Biochemist: The target is a MoaD/ThiS family protein from Sphingomonas: MKVRFYGRLGEMLGAEIDVDPPAGTDTVLKLREVLVQTYPDASTDLRQRSRACIADTMVSEDHKLLGTETIEFFPPLSGG

The starting binder is an antibody Fv, numbered sequentially along each chain: VH: DVQLKQSGPGLVQPSQSLSITCTVSGFSLTDYAVHWVRQSPGKGLEWLGVIFSDGDLDYNAAFISRLTISKDNSKSQVFFKMNSLQANDTGIYYCGREPNPDIIDYWGQGTSVTVSS VL: DIQMTQTTSSLSASLGDRVTISCRASQDIRNLLNWYQQKPDGTVKLLIYYANKLHSGVPSRFSGSGSGTDYSLTISNLEQEDIATYFCQQELSVTATFGGGTKLEIK

Modelled complex:
Amino acid sequence: MKVRFYGRLGEMLGAEIDVDPPAGTDTVLKLREVLVQTYPDASTDLRQRSRACIADTMVSEDHKLLGTETIEFFPPLSGG
Amino acid sequence: DVQLKQSGPGLVQPSQSLSITCTVSGFSLTDYAVHWVRQSPGKGLEWLGVIFSDGDLDYNAAFISRLTISKDNSKSQVFFKMNSLQANDTGIYYCGREPNPDIIDYWGQGTSVTVSS
Amino acid sequence: DIQMTQTTSSLSASLGDRVTISCRASQDIRNLLNWYQQKPDGTVKLLIYYANKLHSGVPSRFSGSGSGTDYSLTISNLEQEDIATYFCQQELSVTATFGGGTKLEIK
């Protein structure tokens, strides 16, 4: 599946990567943790400063993954 | 068993500093951010700031000049210090755990603070 | 800042009632909305996140709905322990903002 990163994550990890997640990576949370294991220097940005989006829709951590999607990680809006 | 336990003085004199310690258990401060929120009669609930697992900070702009948040990961403690308290700073101050950005799933019991006139 | 408005500050209802509490955001917050319960003793709990997701351990009589700028919390079959003040909070921006709260009382 394709993973896109914006903001600071994009600067750290590049704008887009291809990921072949392990069997059983069937939620956004599990994918996020796979990414944290792969890129430990980005763990805080992945866990605490990014929101997942699939097909222009913000998705929760328990959102089910088929493994064929494009998922995007956006920073929260800054300030007020 | 996730818990956040708060300590600190309940009565503060005007122009003095408020210090609250949030001691956490059931999770590591290296894995979760901790937020601070207060409730006052005049302004309801206000977000004050956050310390992230890597030690980075964000503060509410209205408080940044007098608020310091820090932590000791090995002691499982988050420290809150606010200077120059006035009567309108009277309220209940909470710490809370963030599993995801800006979601606070577990809250401390609150620290009631009265700023005497 | 994103302003959150709960126009009803206080609400009285009877046991067994269905109660709906409203929250309005000053801009589209894309379902990034949480509901919190504050008991009279000051204890605060998360009820709903992402507008309609039930937090672990929250009774199924609680539900959330809405989109864009208009959101609601519904309590079906009101119980005594539901006496509390309910706050909405947007999570779209880093500077979280809260509604003014709706205090629920039993008649």
């Amino acid at each position: 599946m394709k993973v896109r990163f914006y903001g600071r994550l994009g600067e750290m990890l590049g704008a887009e990567i291809d990921v072949d997640p392990p069997a059983g990576t069937d939620t956004v949370l599990k994918l996020r943790e796979v990414l944290v294991q792969t890129y430990p220097d980005a763990s805080t940005d992945l866990r605490q400063r990014s929101r997942a989006c699939i097909a222009d829709t913000m998705v929760s951590e328990d959102h089910k993954l088929l493994g064929t999607e494009t998922i995007e990680f956006f920073p929260p809006l800054s300030g007020g | 068993d996730v818990q956040l336990k708060q300590s600190g003085p309940g009565l503060v004199q005007p122009s003095q500093s408020l210090s609250i310690t949030c001691t956490v258990s059931g999770f590591s401060l290296t894995d979760y951010a901790v937020h601070w929120v207060r409730q006052s009669p005049g302004k309801g609930l206000e977000w004050l700031g956050v310390i992230f697992s890597d030690g980075d900070l964000d503060y509410n702009a209205a408080f940044i000049s007098r608020l310091t948040i820090s932590k000791d990961n090995s002691k499982s403690q988050v420290f809150f210090k606010m200077n120059s308290l006035q009567a309108n700073d009277t309220g209940i101050y909470y710490c809370g755990r963030e599993p995801n950005p800006d979601i606070i799933d577990y809250w401390g019991q609150g620290t009631s603070v009265t700023v005497s006139s | 800042d994103i302003q959150m408005t709960q126009t009803t500050s206080s609400l009285s209802a009877s046991l067994g009632d269905r109660v709906t509490i409203s929250c309005r955001a000053s801009q589209d917050i894309r379902n990034l909305l949480n509901w919190y319960q504050q008991k009279p003793d000051g204890t605060v709990k998360l009820l709903i996140y992402y507008a309609n997701k039930l937090h672990s351990g929250v009774p199924s009589r609680f539900s959330g709905s809405g989109s864009g700028t208009d959101y609601s919390l519904t309590i079906s079959n009101l119980e005594q322990e539901d006496i509390a003040t309910y706050f909405c909070q947007q999570e779209l921006s880093v500077t979280a903002t809260f509604g003014g709260g709706t205090k629920l009382e039993i008649k």

Where does it sit?

Structural biologist: VH faces target T44, Q48, R49 and R8. VL covers M58 to S60 and the tail from P76 onward, and both chains reach R51. All the structures and binding effects here are computer predictions, not laboratory measurements.

Biochemist: The first step is VL E91I, in CDR-L3. The glutamate has a salt bridge and a backbone hydrogen bond to target R51. What happens?

Structural biologist: Predicted binding is essentially unchanged, so the starting design remains the parent sequence. Isoleucine keeps the backbone bond, and VL Y49 now touches target S60. The salt bridge seems expendable.

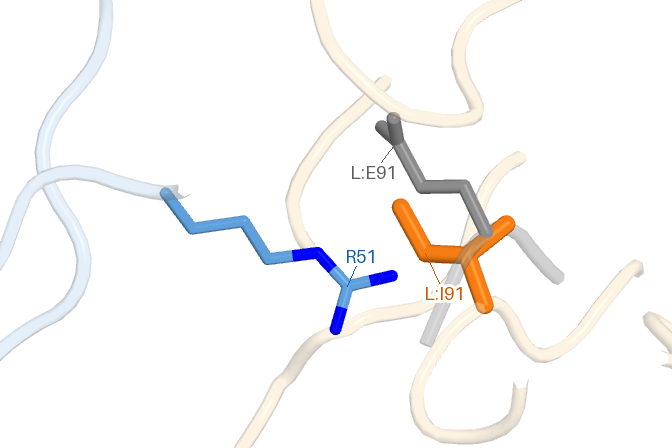
VL E91I beside target R51, with the old side chain gray, the new one orange and the target blue. In every panel, a dashed line is a polar contact in that particular model; only those that persist from model to model count as bonds in the text.

Biochemist: And VH D54E, in CDR-H2? The aspartate rests on target T44 and pairs with R49.

Structural biologist: Predicted affinity decreases sharply, and we keep the parent. The model finds no reliable pose. With the charge preserved, the extra length may be the problem.

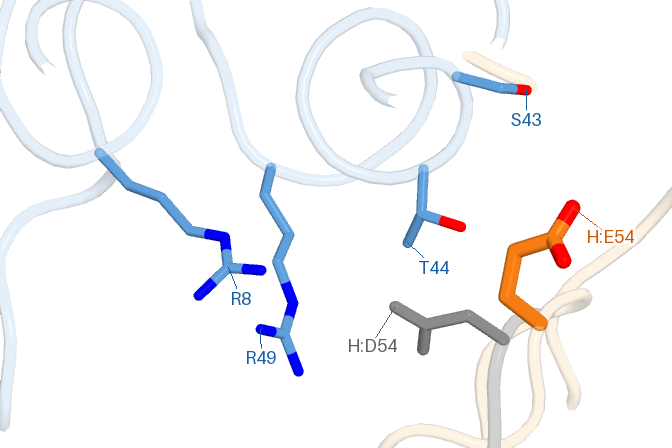
VH D54E with target R8, T44 and R49.

Biochemist: Next is VH N100Q/D102Q with VL S93M. In CDR-H3, N100 touches target E61 and D102 forms a salt bridge with R51, while VL S93 lies against target L77.

Structural biologist: This comes out ahead in the prediction and becomes the parent. Q100 and M93 keep the same partners, Q102 meets target P76, and VH P101 gains R49, R51 and P76. The salt bridges from VH D102 and D54 go. Broader packing may outweigh them, but no single mutation can take the credit.

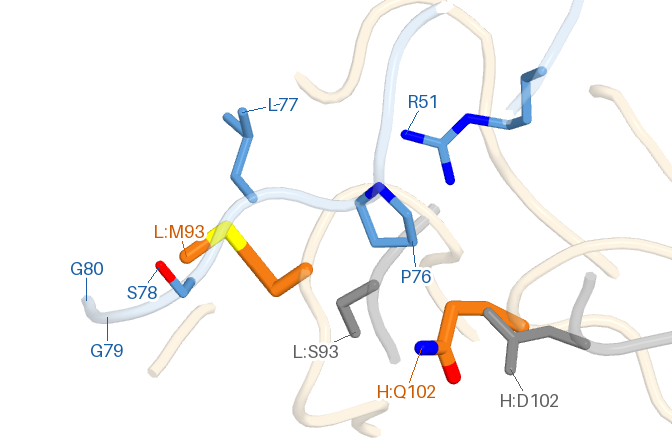
VL S93M and VH D102Q with target R51, P76 and L77.

Biochemist: What about VL L32F? That CDR-L1 leucine sits against target R51 and M58.

Structural biologist: It is a far poorer predicted binder and is dropped. Phenylalanine touches the same residues, but VL Y50 trades its packing on target V59 for a hydrogen bond to the M58 backbone. Perhaps the ring crowds its neighbor.

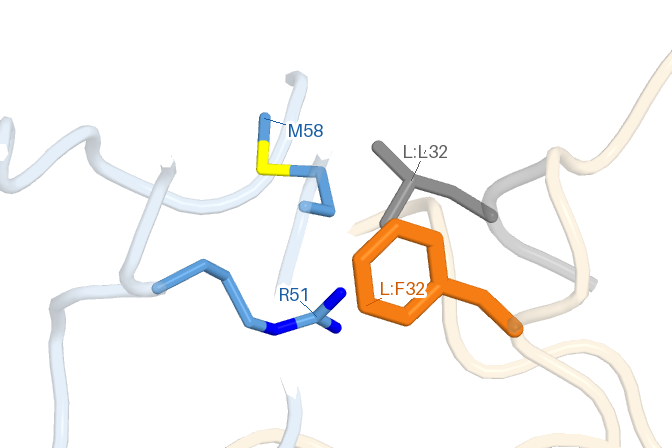
VL L32F with target R51 and M58.

Biochemist: VH Y32I changes a CDR-H1 tyrosine that only grazes target Q48.

Structural biologist: It ranks lower, so the tyrosine stays. Isoleucine also grazes Q48, and VL K53 picks up target S60. These contacts don't explain the loss.

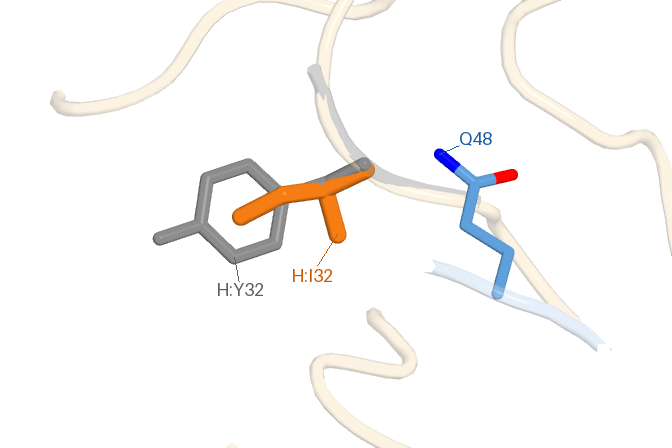
VH Y32I near target Q48.

Biochemist: Now VL E91I again. In this parent, the glutamate has only its backbone bond to target R51.

Structural biologist: Predicted affinity increases, and the mutation is kept. The backbone bond persists, VH Q102 gains a hydrogen bond to R51, and VL K53 reaches target S60, though some packing on P76 and S78 goes. This time there is no salt bridge to sacrifice, which may explain the difference.

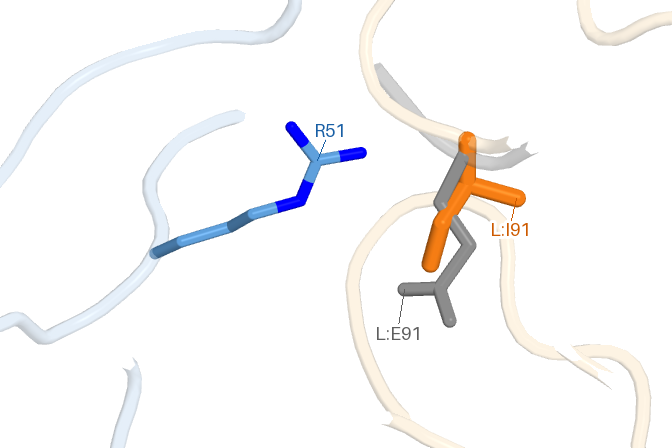
VL E91I beside target R51.

Biochemist: Then VH E98D with VL Y50T. E98 brushes target Q48, and Y50, in CDR-L2, covers M58 and V59.

Structural biologist: Predicted binding is greatly reduced, and neither is adopted. D98 has no stable target contact, T50 reaches only M58, and VL K53 leaves target S60. Threonine may be too small for that hydrophobic patch, although the mutations aren't separated here.

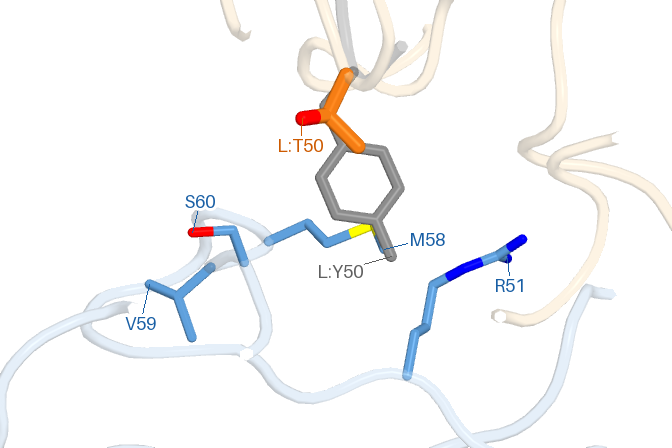
VL Y50T with target M58, V59 and S60.

Biochemist: How does VH F52Y do? The CDR-H2 ring lies against target Q48 and R49.

Structural biologist: It ranks about level, leaving the parent in place. Tyrosine keeps both contacts, with added packing from VH D56 on target R49 and VL V94 on S78. The hydroxyl seems merely tolerated.

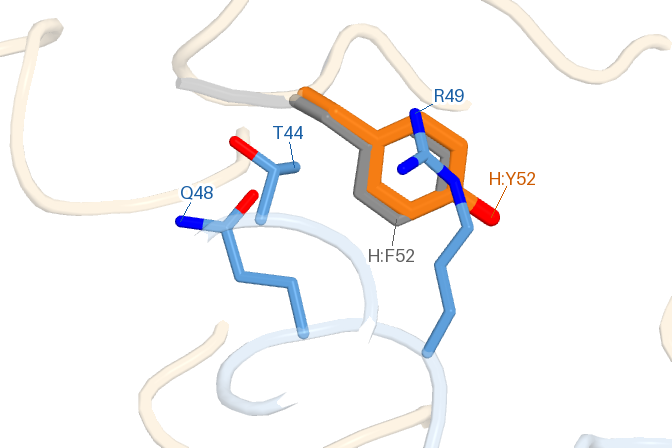
VH F52Y with target Q48 and R49.

Biochemist: Take VH F52R/S53A/D56N. Besides the ring's packing, S53 hydrogen bonds to target T44 and Q48, and D56 forms salt bridges with R8 and R49.

Structural biologist: That falls far behind in the prediction and is discarded. R52 puts positive charge beside target R49, A53 keeps only its backbone bond to Q48, and N56 offers R49 just a hydrogen bond. The pose shifts and VL contacts with target M58 are lost. A more positive loop probably suits these arginines poorly.

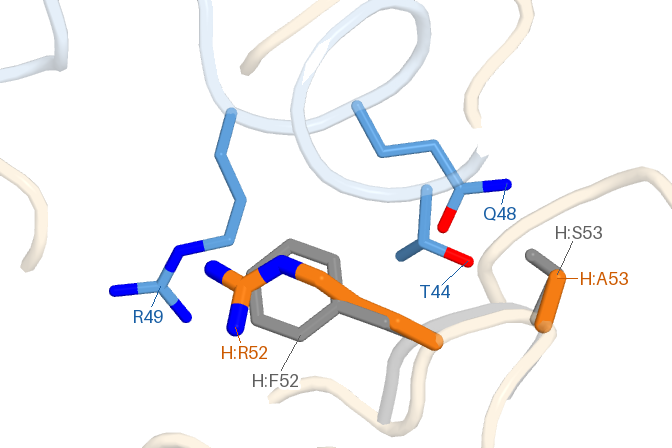
VH F52R/S53A with target T44, Q48 and R49.

Biochemist: And VH Y32R/P101L with VL Y50W? Y32 skims target Q48, P101 lies along Q48 to R51, and Y50 covers M58 and V59.

Structural biologist: It is a poorer predicted binder, so the parent stands. R32 still skims Q48, L101 exchanges Q48 for P76, and W50 adds S60. VH S53 loses its bond to target T44, and VH D58 its salt bridge to R49. The bulkier residues may disturb the fit, but I can't single one out.

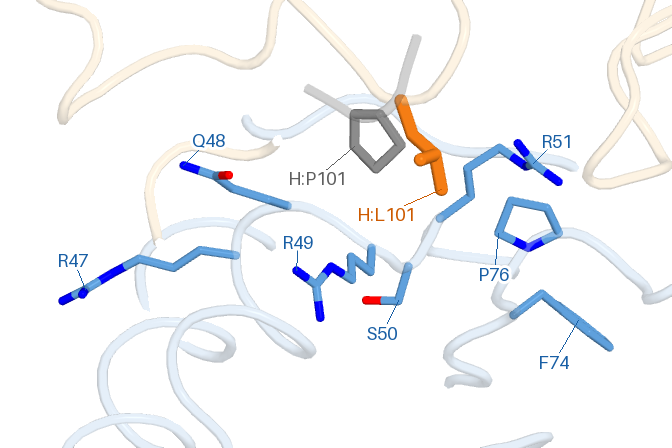
VH P101L with target Q48 to R51 and P76.

Biochemist: Next, VH S53R with VL V94L. The serine bonds to target T44 and Q48. The valine touches P76 and bonds to L77, backbone to backbone.

Structural biologist: This ranks much lower and isn't kept. R53 packs against T44, R47 and Q48, bringing its charge close to R47, and VH D31 loses its backbone bond to Q48. L94 holds L77 but leaves P76. Repulsion and lost packing could both contribute.

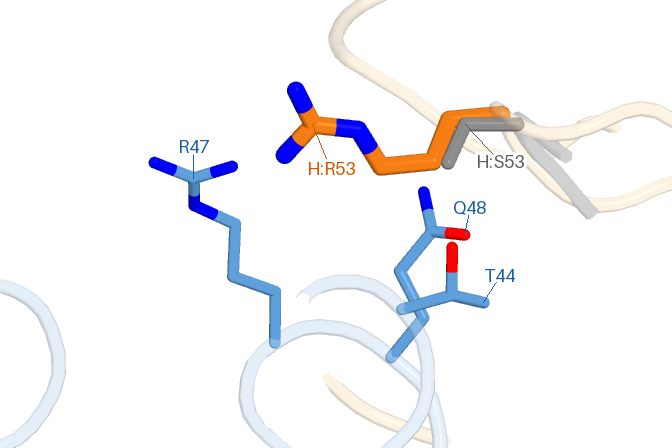
VH S53R with target T44, R47 and Q48.

Biochemist: What of VH P101V alone, replacing the proline along target Q48 to R51?

Structural biologist: Predicted binding is improved, giving a new parent. Valine keeps that whole stretch and adds P76. VL R30 gains a bond to the target D56 backbone, while VH S53 loses its bond to T44. A compact branched side chain seems to fill this space well, reaching P76 without giving up Q48 as leucine does.

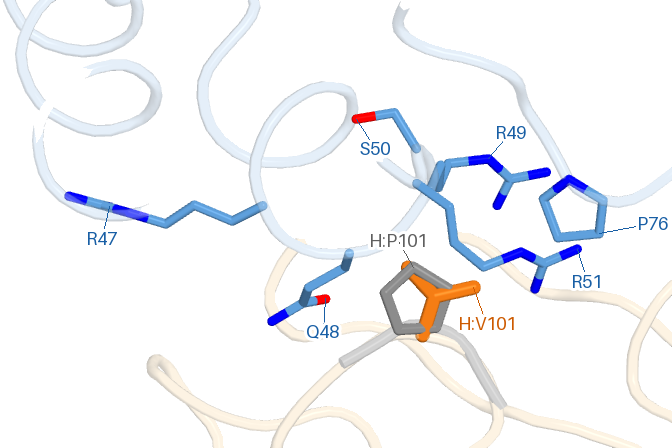
VH P101V with target Q48 to R51 and P76.

Biochemist: Now VH D54F with VL I91E. D54 rests on target T44, and I91 has its backbone bond to R51.

Structural biologist: Predicted affinity decreases steeply, so both are rejected. Each position keeps its contact, but VH D56 loses target R8 and VH V101 loses Q48. The pair undoes an earlier gain at VL 91 and again enlarges VH 54, so either could be responsible.

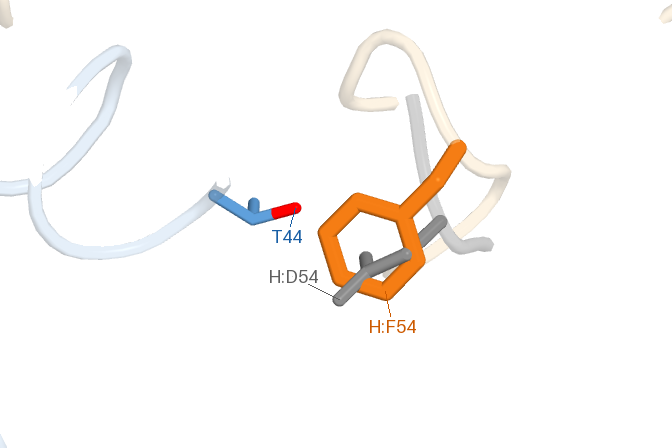
VH D54F beside target T44.

Biochemist: And VH G55D/E98D? G55 has no lasting target contact, and E98 just brushes Q48.

Structural biologist: The pair is a better predicted binder and is carried forward. Neither aspartate touches the target consistently, but VH D54 regains its salt bridge to target R49 as VH D58 loses its own. The effect may be indirect, through loop shape or extra negative charge near the arginines. It also makes Y50T the likelier cause of the earlier drop.

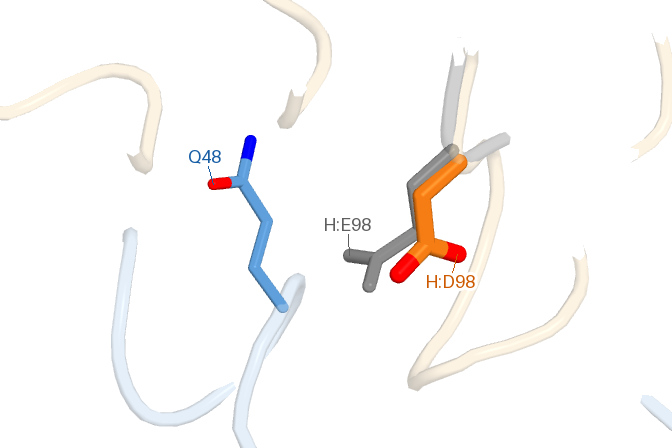
VH E98D near target Q48.

Biochemist: VH F52Y comes up again, with the ring still against target Q48 and R49.

Structural biologist: Predicted binding is again about the same, and phenylalanine stays. Tyrosine now touches only R49, yet either aromatic ring seems to serve.

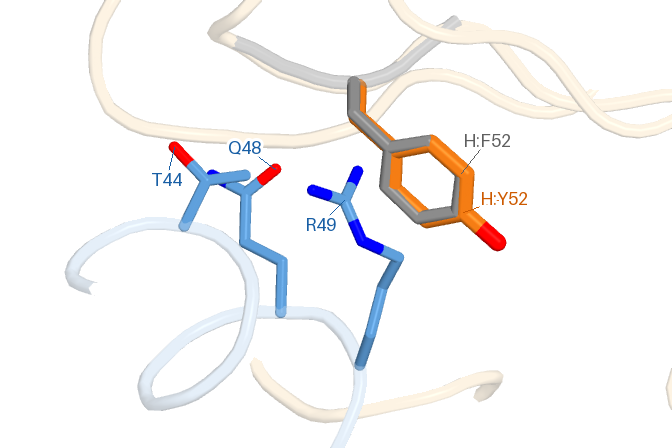
VH F52Y with target Q48 and R49.

Biochemist: What about VH F52S/D54Q? That replaces the ring and the aspartate that touches target T44 and pairs with R49.

Structural biologist: It ranks far lower and is set aside. No dependable pose emerges. Removing both packing and charge around R49 plausibly unseats the loop.

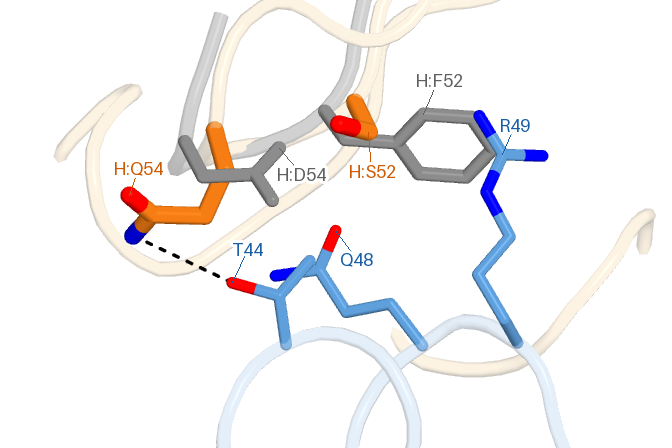
VH F52S/D54Q with target T44, Q48 and R49.

Biochemist: And VH S53G? In this parent the serine bonds to target T44 and Q48, and also holds Q48 through its backbone.

Structural biologist: The prediction barely moves, so serine remains. Glycine keeps the backbone bond, and VH T30 adds its own to Q48. The hydroxyl appears dispensable.

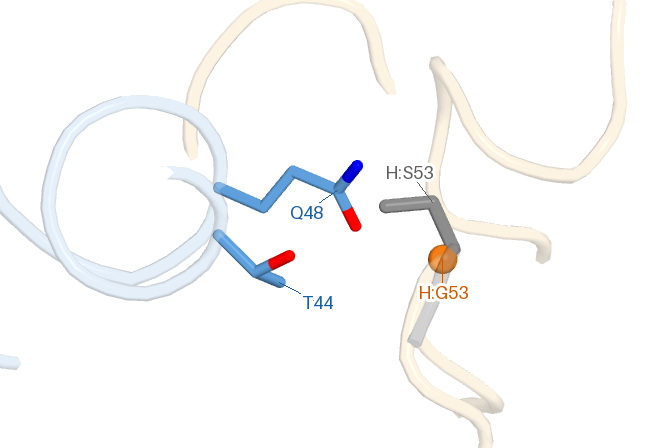
VH S53G with target T44 and Q48.

Biochemist: Which design is best overall?

Structural biologist: The one with VH G55D/E98D/N100Q/P101V/D102Q and VL E91I/S93M. It is a far better predicted binder than the start, with a confidently modelled interface: VH: DVQLKQSGPGLVQPSQSLSITCTVSGFSLTDYAVHWVRQSPGKGLEWLGVIFSDDDLDYNAAFISRLTISKDNSKSQVFFKMNSLQANDTGIYYCGRDPQVQIIDYWGQGTSVTVSS VL: DIQMTQTTSSLSASLGDRVTISCRASQDIRNLLNWYQQKPDGTVKLLIYYANKLHSGVPSRFSGSGSGTDYSLTISNLEQEDIATYFCQQILMVTATFGGGTKLEIK

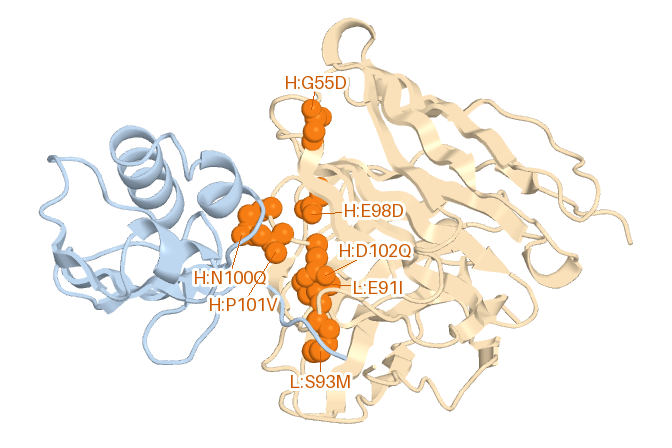
The final complex, with the target pale blue, the binder pale orange and side chains that differ from the start as orange spheres.

Biochemist: So what does this target want?

Structural biologist: Around target Q48, R49 and R8, the predictions favor an aromatic ring at VH 52, a small residue at 53 and aspartates at 54 and 56, with tyrosine retained at 32. Around R51, they favor packing and neutral hydrogen bonds: valine at VH 101, glutamines at 100 and 102, and isoleucine at VL 91. VL L32 and Y50 cover target R51, M58 and V59, while VL L92, M93 and V94 hold P76 to S78 through hydrophobic contact and backbone bonds.

They argue against arginine in CDR-H2, a longer side chain at VH 54, phenylalanine at VL 32 and, less certainly, a small residue at VL 50.